# Nanobody variants against a Shewanella anti-sigma regulatory factor

The target is an anti-sigma regulatory factor (Ser/Thr protein kinase) from Shewanella.

Target sequence: MNSIQLNLSQKIWSSKLLCAELEQFLQQNSVRTQQRFKVITCILEALSNVLEHTDSHLEQIVVILHCDQEIITIDLLDNSPYTPIDDQVDCPSPFSLSGRGLWIIQNWMDQMRFQASVAGTHLRLSLLR

Starting nanobody, numbered sequentially along the chain: QVQLVESGGGLVQPGGSLRLSCAASGFTLEDDFLVWVGWFRQAPGQGLEAVAAIFTFSGIIYYADSVKGRFTISRDNSKNTLYLQMNSLRAEDTAVYYCAARELTSDPRGGPRWYWGQGTLVTVSS

Backbone model:
């Protein structure tokens, strides 16, 4: 019942339409405010990480957000070459100039998994409701 | 140029109250590029916890379950200041409290921008 796929553009990013659409979807799925804050924040950090560290453009990134009664799932797909990493990433403190986005994701989500996809790299984040 | 400066921390007895302030300079708390403004805390030996935040695009306010009903976040745009009113304080509220803001830049390739203050210590002890 409860999936949304976002195909990103500079217009959506610049106008904050992304955040408004995400908030509306999460509210319609009765996600509590704490989890809406975490999910929206982690989506922004994941997108910023891909854009900062790969050659991907916004329009080449797909975000799928799925809600059921037990779990919220975020799938981010881009066309960057997959580089295997550990399930857990060493996160610097919040005072470090690097790695803060991944630290937030790792500590606010219940799972973070990177994996290969047919077209590139697939990041899956999960948060138990 | 951009600064967040916290104040108002100190020693207080259980059941007491404190108000934290965060003065912003170099940007305004109303700026269109901000996604949220809020308070985090870190207790000794623990990770960073989001305490309260205002989503600037909707005005919706988040509170951690551990503080809901006891803490109130607010802002005074004329003073460019964010506040955290902390009532019914408990020993487990002892932490360094940080003011923070997250922006969404118009050029996402510039990376996420986080603004953090230096922190203010709150100690709740008899």
């Amino acid at each position: 019942m409860n999936s949304i796929q976002l195909n990103l553009s500079q217009k959506i990013w610049s106008s904050k339409l992304l955040c408004a659409e995400l908030e509306q979807f999460l509210q319609q799925n009765s996600v509590r405010t704490q989890q809406r804050f975490k999910v929206i924040t982690c989506i922004l950090e994941a997108l910023s990480n891909v854009l900062e560290h790969t050659d991907s453009h916004l329009e080449q990134i797909v975000v799928i957000l799925h809600c059921d009664q037990e779990i919220i799932t975020i799938d981010l797909l881009d066309n960057s070459p997959y580089t295997p990493i550990d399930d857990q990433v060493d996160c610097p403190s919040p005072f470090s100039l690097s790695g803060r986005g991944l630290w937030i994701i790792q500590n606010w989500m219940d799972q973070m998994r990177f994996q290969a996809s047919v077209a590139g790299t697939h990041l899956r984040l999960s948060l138990l409701r | 140029q951009v600064q967040l400066v916290e104040s108002g921390g100190g020693l207080v007895q259980p059941g007491g109250s404190l108000r934290l302030s965060c003065a912003a300079s170099g940007f305004t708390l109303e700026d269109d590029f901000l996604v949220w403004v809020g308070w985090f805390r870190q207790a000794p030996g623990q990770g960073l916890e989001a305490v309260a935040a205002i989503f600037t695009f909707s005005g919706i306010i988040y509170y951690a379950d551990s503080v809901k009903g006891r803490f109130t976040i607010s802002r005074d745009n004329s003073k460019n200041t964010l506040y955290l009113q902390m009532n019914s304080l408990r020993a487990e509220d002892t932490a360094v409290y940080y003011c923070a803001a997250r922006e969404l830049t118009s050029d996402p390739r510039g990376g996420p921008r986080w603004y953090w203050g230096q922190g203010t210590l709150v100690t709740v002890s008899s």

All structures and outcomes described here are computed predictions, and none has been checked by experiment.

1. The starting nanobody is the first template, the design on which a mutation is made and against which it is judged. Pro108Val replaces a CDR3 proline that rests against the target's Gln10, Trp13, Leu51 and Leu58. The mutation is predicted to be tolerated, and the template stays as it is. Valine finds no lasting partner, while binder Arg102 gains a hydrogen bond to the backbone of target Leu44. The proline's contacts appear to be either dispensable or readily offset.

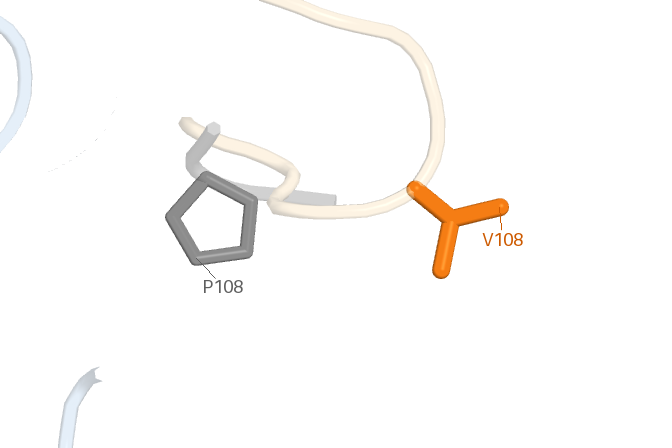
Pro108Val, with the old binder laid onto the new pose, the old side chain gray and the new one orange; target residues, blue in close-ups, are too distant to be drawn here. Throughout, dashed lines are the polar contacts of just the one model drawn; the discussion ignores those that don't recur across predictions.

2. Phe55Leu alters a CDR2 residue whose ring lies against target Phe37. Predicted affinity is essentially unchanged, so phenylalanine stays. Leucine still reaches Phe37, and binder Pro112 picks up contact with target Trp13. An aliphatic side chain seems able to cover this nonpolar spot about as well as an aromatic one.

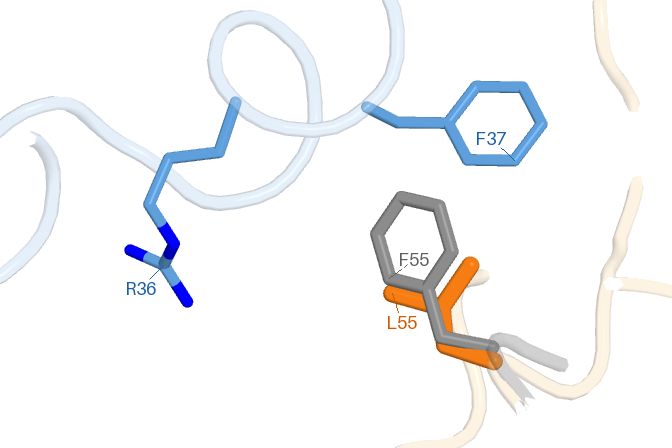
Phe55Leu beside target Arg36 and Phe37.

3. In CDR1, Phe33Leu replaces a ring that only grazes target Lys16. The change is predicted to be harmless but brings no gain and is not kept. Leucine makes no persistent contact with the target, and there was probably little to lose at this position.

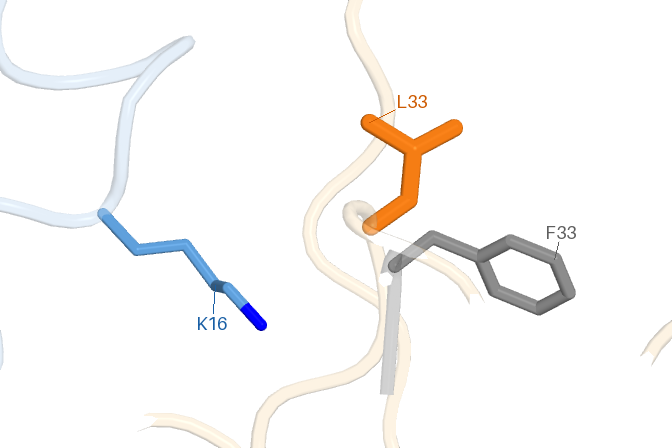
Phe33Leu with target Lys16.

4. Pro112Val changes a CDR3 proline that sits against Ser48, on a target helix. This candidate is predicted to bind more tightly and becomes the template. Valine touches target Trp13, Leu44 and Ser48 and forms a backbone hydrogen bond to Ser48. Unlike proline, it has a backbone NH to donate, which together with the wider nonpolar contact may explain the gain. Other parts of the binder adjust too: the backbone hydrogen bonds of Asp32 and Leu34 move from target Lys16 to Ser15, Phe33 meets target Trp13, and Ser106 loses its backbone bond to target Gln10.

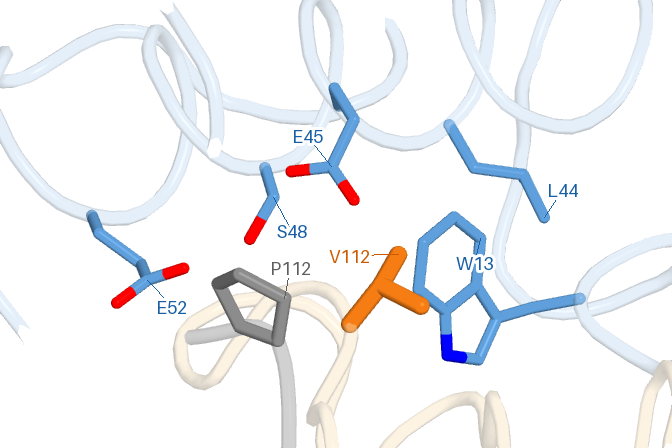
Pro112Val among target Trp13, Leu44, Glu45, Ser48 and Glu52.

5. Leu104Arg puts a charged side chain in place of a CDR3 leucine that contacts target Trp13 and Ser14. Predicted affinity falls, and leucine is retained. Arginine lies against target Ser15 and Lys16 instead. In CDR1, Asp32 and Leu34 lose their backbone hydrogen bonds to target Ser15, and Phe33 parts from target Trp13. A positive charge probably suits neither the leucine's nonpolar surroundings nor the nearby lysine, and accommodating it seems to disturb the neighbouring binder loop.

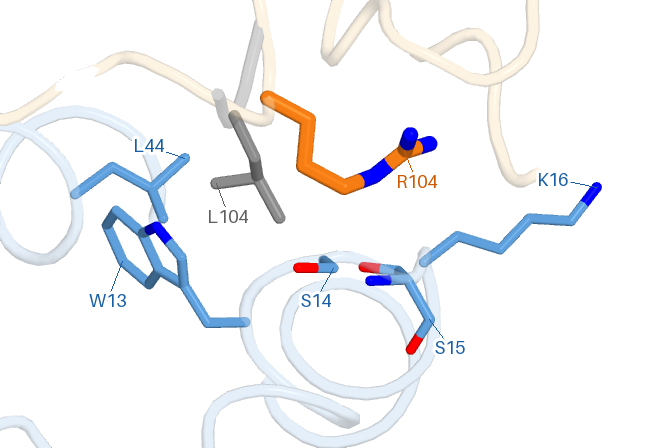
Leu104Arg with target Trp13, Ser14, Ser15, Lys16 and Leu44.

6. The CDR2 mutation Ile60Ser replaces a hydrocarbon side chain that leans on target Glu23. It is predicted to be advantageous and joins Val112 in the template. Both the new serine and binder Ser58 now form hydrogen bonds to Glu23, and the backbone bond from binder Ser106 to target Gln10 returns. The likely reason is a better chemical match, since hydroxyl groups can donate hydrogen bonds to a carboxylate, whereas an isoleucine side chain only screens it from water.

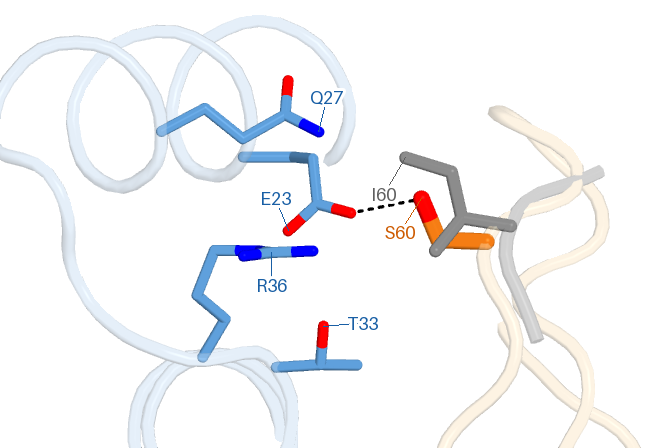
Ile60Ser with target Glu23, Gln27, Thr33 and Arg36.

7. Trp114Thr removes a large CDR3 ring that touches target Glu45 and Ile104 and donates a hydrogen bond to the glutamate. The candidate is predicted to bind about as well as the template, which keeps its tryptophan. Threonine has no stable contact with the target, although binder Arg102 now meets target Thr41. The contacts do not explain why so large a loss costs so little.

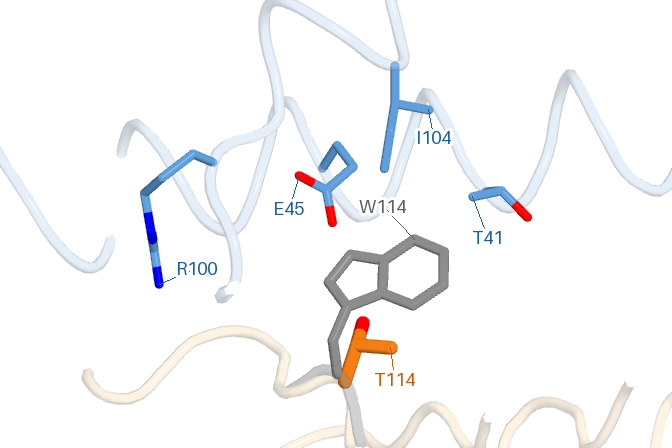
Trp114Thr with target Thr41, Glu45, Arg100 and Ile104.

8. Leu34Ser changes a CDR1 residue that forms a backbone hydrogen bond to target Ser15. The predicted effect is neutral, and the mutation is not carried forward. Serine preserves the bond, as is reasonable for an interaction made by the main chain. Elsewhere in the binder, Val112 gains contact with target Trp13, Phe33 leaves target Ser14, and Ser106 loses its bond to target Gln10. The side chain at position 34 appears to matter little.

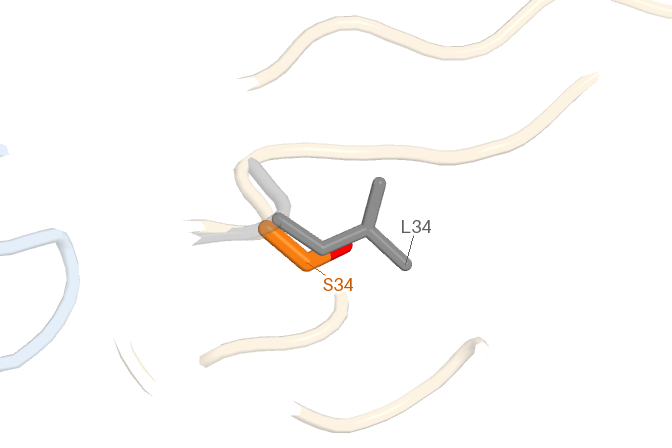
Leu34Ser, with no target residue near enough to be drawn.

9. Phe55Trp enlarges the CDR2 ring, which in the current template lies against target Glu23, Arg36 and Phe37. This candidate is predicted to bind more weakly and is set aside. Tryptophan keeps the contacts with Arg36 and Phe37 but not with Glu23, and the hydrogen bond from binder Ser58 to that glutamate disappears. The bulkier ring may unsettle the polar contacts next to it.

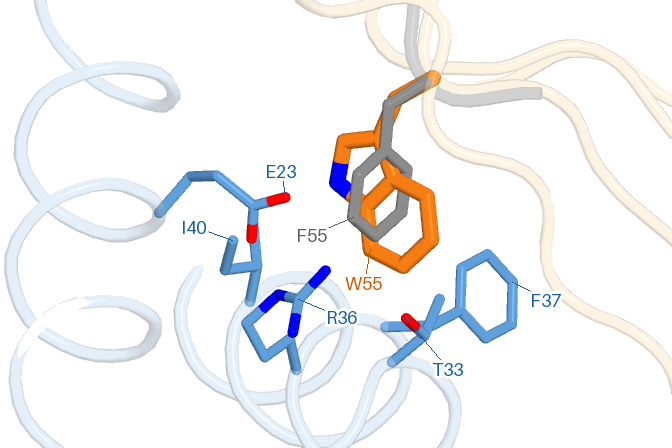
Phe55Trp among target Glu23, Thr33, Arg36, Phe37 and Ile40.

10. In CDR3, Thr105Tyr replaces a residue joined to target Trp13 by a backbone hydrogen bond. The mutation is predicted to be severely damaging, and threonine stays. The bond itself survives, and binder Phe55 gains contact with target Ile40. In CDR1, however, Asp32 loses its backbone hydrogen bonding to target Ser15 and Phe33 loses contact with target Trp13. The small, branched threonine may support a CDR3 shape that lets both binder loops engage this stretch of the target.

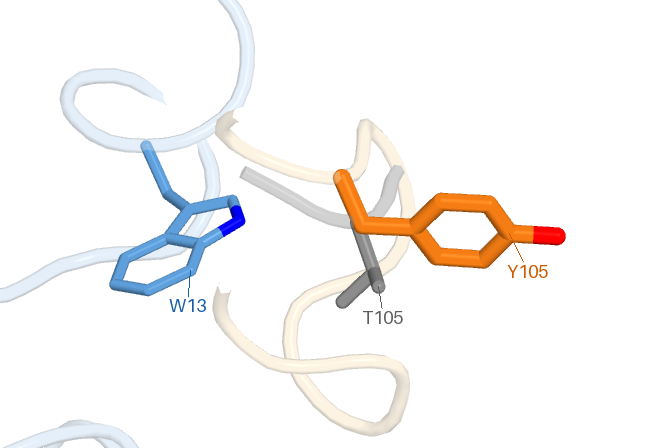
Thr105Tyr beside target Trp13.

11. Gly110Val adds a side chain to a CDR3 position that only brushes target Ser48 and Glu52. Predicted affinity drops, so the template is unchanged. Valine touches the same residues just as lightly, and the contacts offer no explanation. One possibility is that the loop needs a backbone conformation that glycine adopts more easily than valine.

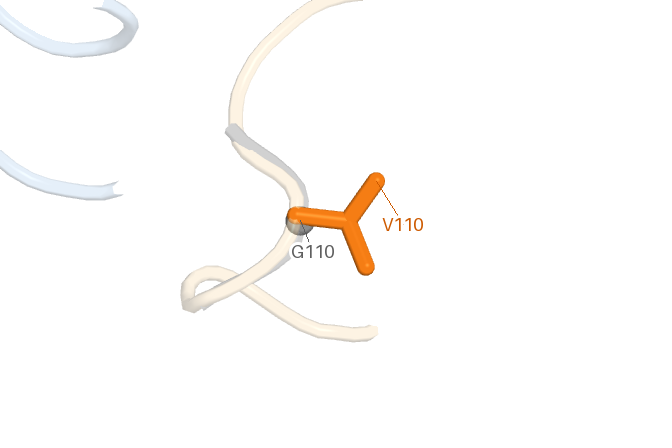
Gly110Val, with no target residue within drawing distance.

12. Ala53Tyr substitutes a large aromatic group for a CDR2 methyl that meets target Phe37. The change is predicted to be harmful and is not adopted. Tyrosine reaches both Phe37 and Trp108 of the target, and binder Phe55 gains target Ile40, but binder Trp114 no longer rests against target Glu45. Fitting the ring in may shift the surrounding interface at a cost greater than the added contact repays.

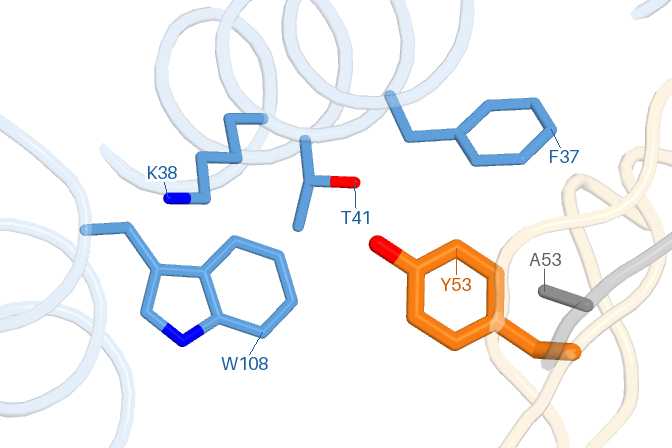
Ala53Tyr with target Phe37, Lys38, Thr41 and Trp108.

13. Arg102Phe replaces the CDR3 arginine that forms a salt bridge with target Glu45. Predicted affinity rises, and Phe102 enters the template alongside Ser60 and Val112. The ring lies along Thr41, Leu44 and Glu45 of the target helix. Binder Phe57 gains contact with target Lys16 and binder Trp114 with target Thr41, while binder Ser106 loses its bond to target Gln10. Covering this partly nonpolar surface is probably worth more than the ion pair, whose charges must shed water to meet.

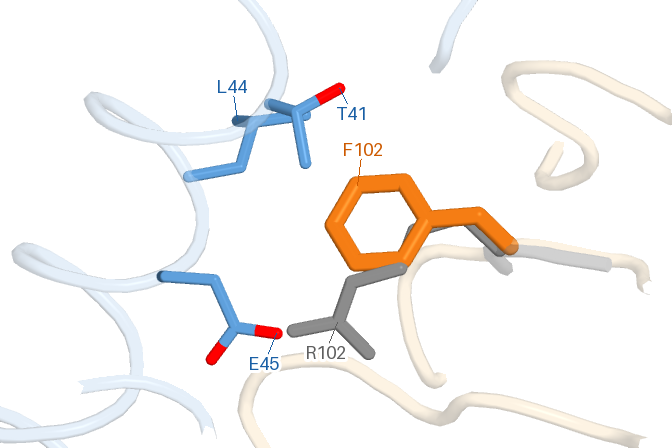
Arg102Phe with target Thr41, Leu44 and Glu45.

14. Phe55Leu is now made on the updated template, where the CDR2 ring touches target Glu23, Arg36, Phe37 and Ile40. It is predicted to be tolerated, without benefit, and phenylalanine remains. Leucine holds only the contact with Phe37. Since the same exchange is neutral in both backgrounds, the ring's additional contacts seem to contribute little.

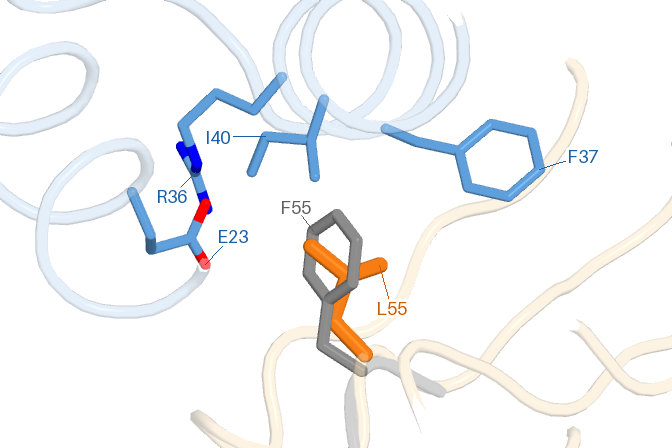
Phe55Leu with target Glu23, Arg36, Phe37 and Ile40.

15. Leu104Met puts an unbranched side chain where the CDR3 leucine now contacts target Trp13, Ser14 and Leu44. Predicted affinity holds steady, and the template keeps leucine. Methionine preserves all of these contacts and also reaches target Ser15. Being nonpolar, flexible and similar in volume, it probably fills the same space in a way that the charged arginine does not.

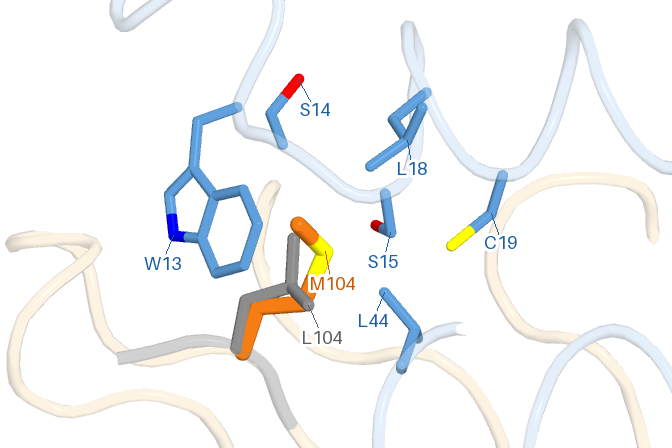
Leu104Met among target Trp13, Ser14, Ser15, Leu18, Cys19 and Leu44.

16. Ser106Arg introduces a long, charged side chain at a CDR3 position in marginal contact with target Trp13. The mutation is predicted to be harmless, though no improvement, and is left out. Arginine likewise only skims Trp13, while binder Asp32 gains contact with target Lys16 and binder Trp114 loses target Thr41. The side chain probably points toward solvent, where size and charge matter less.

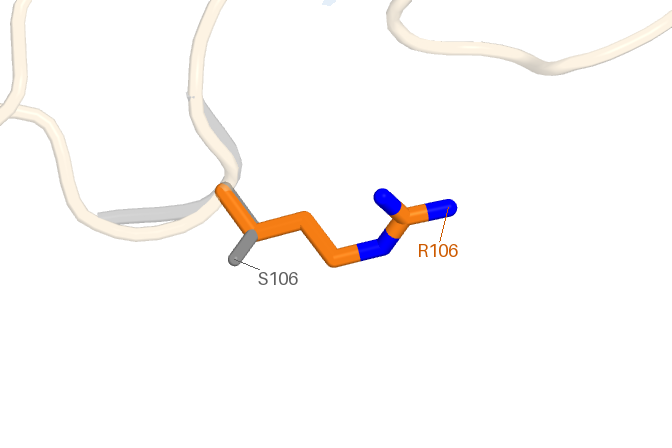
Ser106Arg, with no target residue close enough to appear.

17. Leu104Tyr places an aromatic ring at the CDR3 site bordered by target Trp13, Ser14 and Leu44. The candidate is predicted to bind more weakly, and leucine is kept. Tyrosine retains Trp13 and Leu44 and exchanges Ser14 for target Cys19. Binder Asp32 loses its main-chain hydrogen bond with target Ser15, and binder Phe33 separates from target Trp13 and Ser14. As with arginine, CDR1 contacts suffer, which suggests that a larger, more polar residue here displaces the adjacent loop.

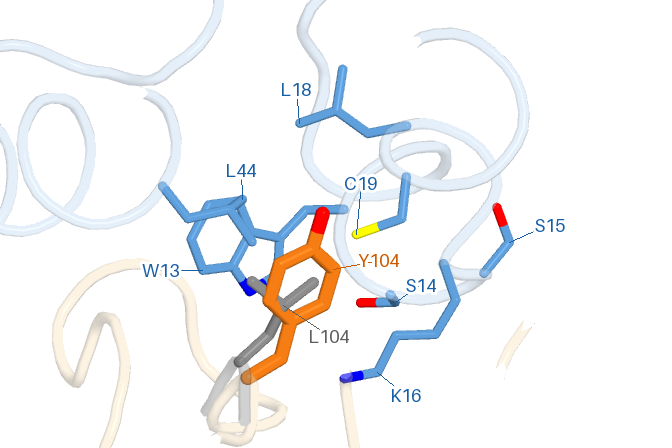
Leu104Tyr among target Trp13, Ser14, Ser15, Lys16, Leu18, Cys19 and Leu44.

The best design of the series is Ile60Ser/Arg102Phe/Pro112Val, which is predicted to bind far more tightly than the starting nanobody and has a confidently modelled interface.

Final sequence: QVQLVESGGGLVQPGGSLRLSCAASGFTLEDDFLVWVGWFRQAPGQGLEAVAAIFTFSGSIYYADSVKGRFTISRDNSKNTLYLQMNSLRAEDTAVYYCAAFELTSDPRGGVRWYWGQGTLVTVSS

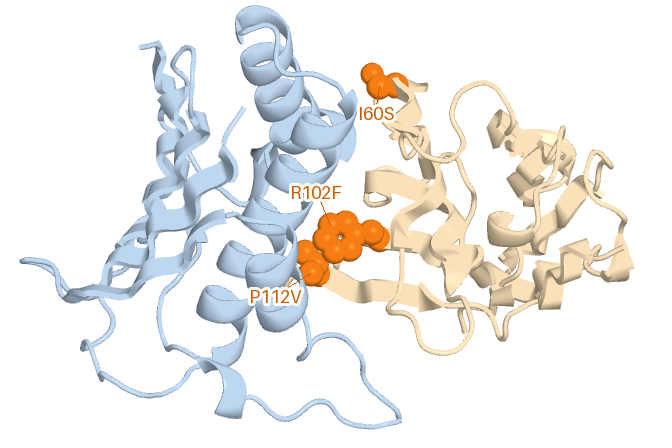
The whole final complex, with the target pale blue, the binder pale orange and the side chains of Ile60Ser/Arg102Phe/Pro112Val as orange spheres.

Against this target, the predictions favor nonpolar cover for the helical face bearing Thr41, Leu44 and Ser48. Phenylalanine at binder position 102 serves better than a salt-bridging arginine, and valine at 112 combines nonpolar contact with a backbone hydrogen bond. Target Glu23 is better matched by small hydrogen-bond donors, here binder Ser60 together with Ser58. Beside target Phe37, the favored binder residues are a small one at 53 and phenylalanine or leucine at 55. Binder Val35, Trp36, Phe40, Phe57 and Tyr62 also line the modelled interface, but no candidate tests their importance.

Along the target's Trp13 to Ser15 segment, the predictions favor leucine or methionine at binder position 104 and threonine at 105, which leave the contacts of CDR1 Asp32 and Phe33 intact. They disfavor arginine or tyrosine at 104, tyrosine at 53, tryptophan at 55, valine in place of Gly110 and, most strongly, tyrosine at 105. Binder positions 33, 34, 106, 108 and 114 each accept the substitution tried, in the template of that stage, so even a residue in broad contact with the target need not be essential to predicted affinity.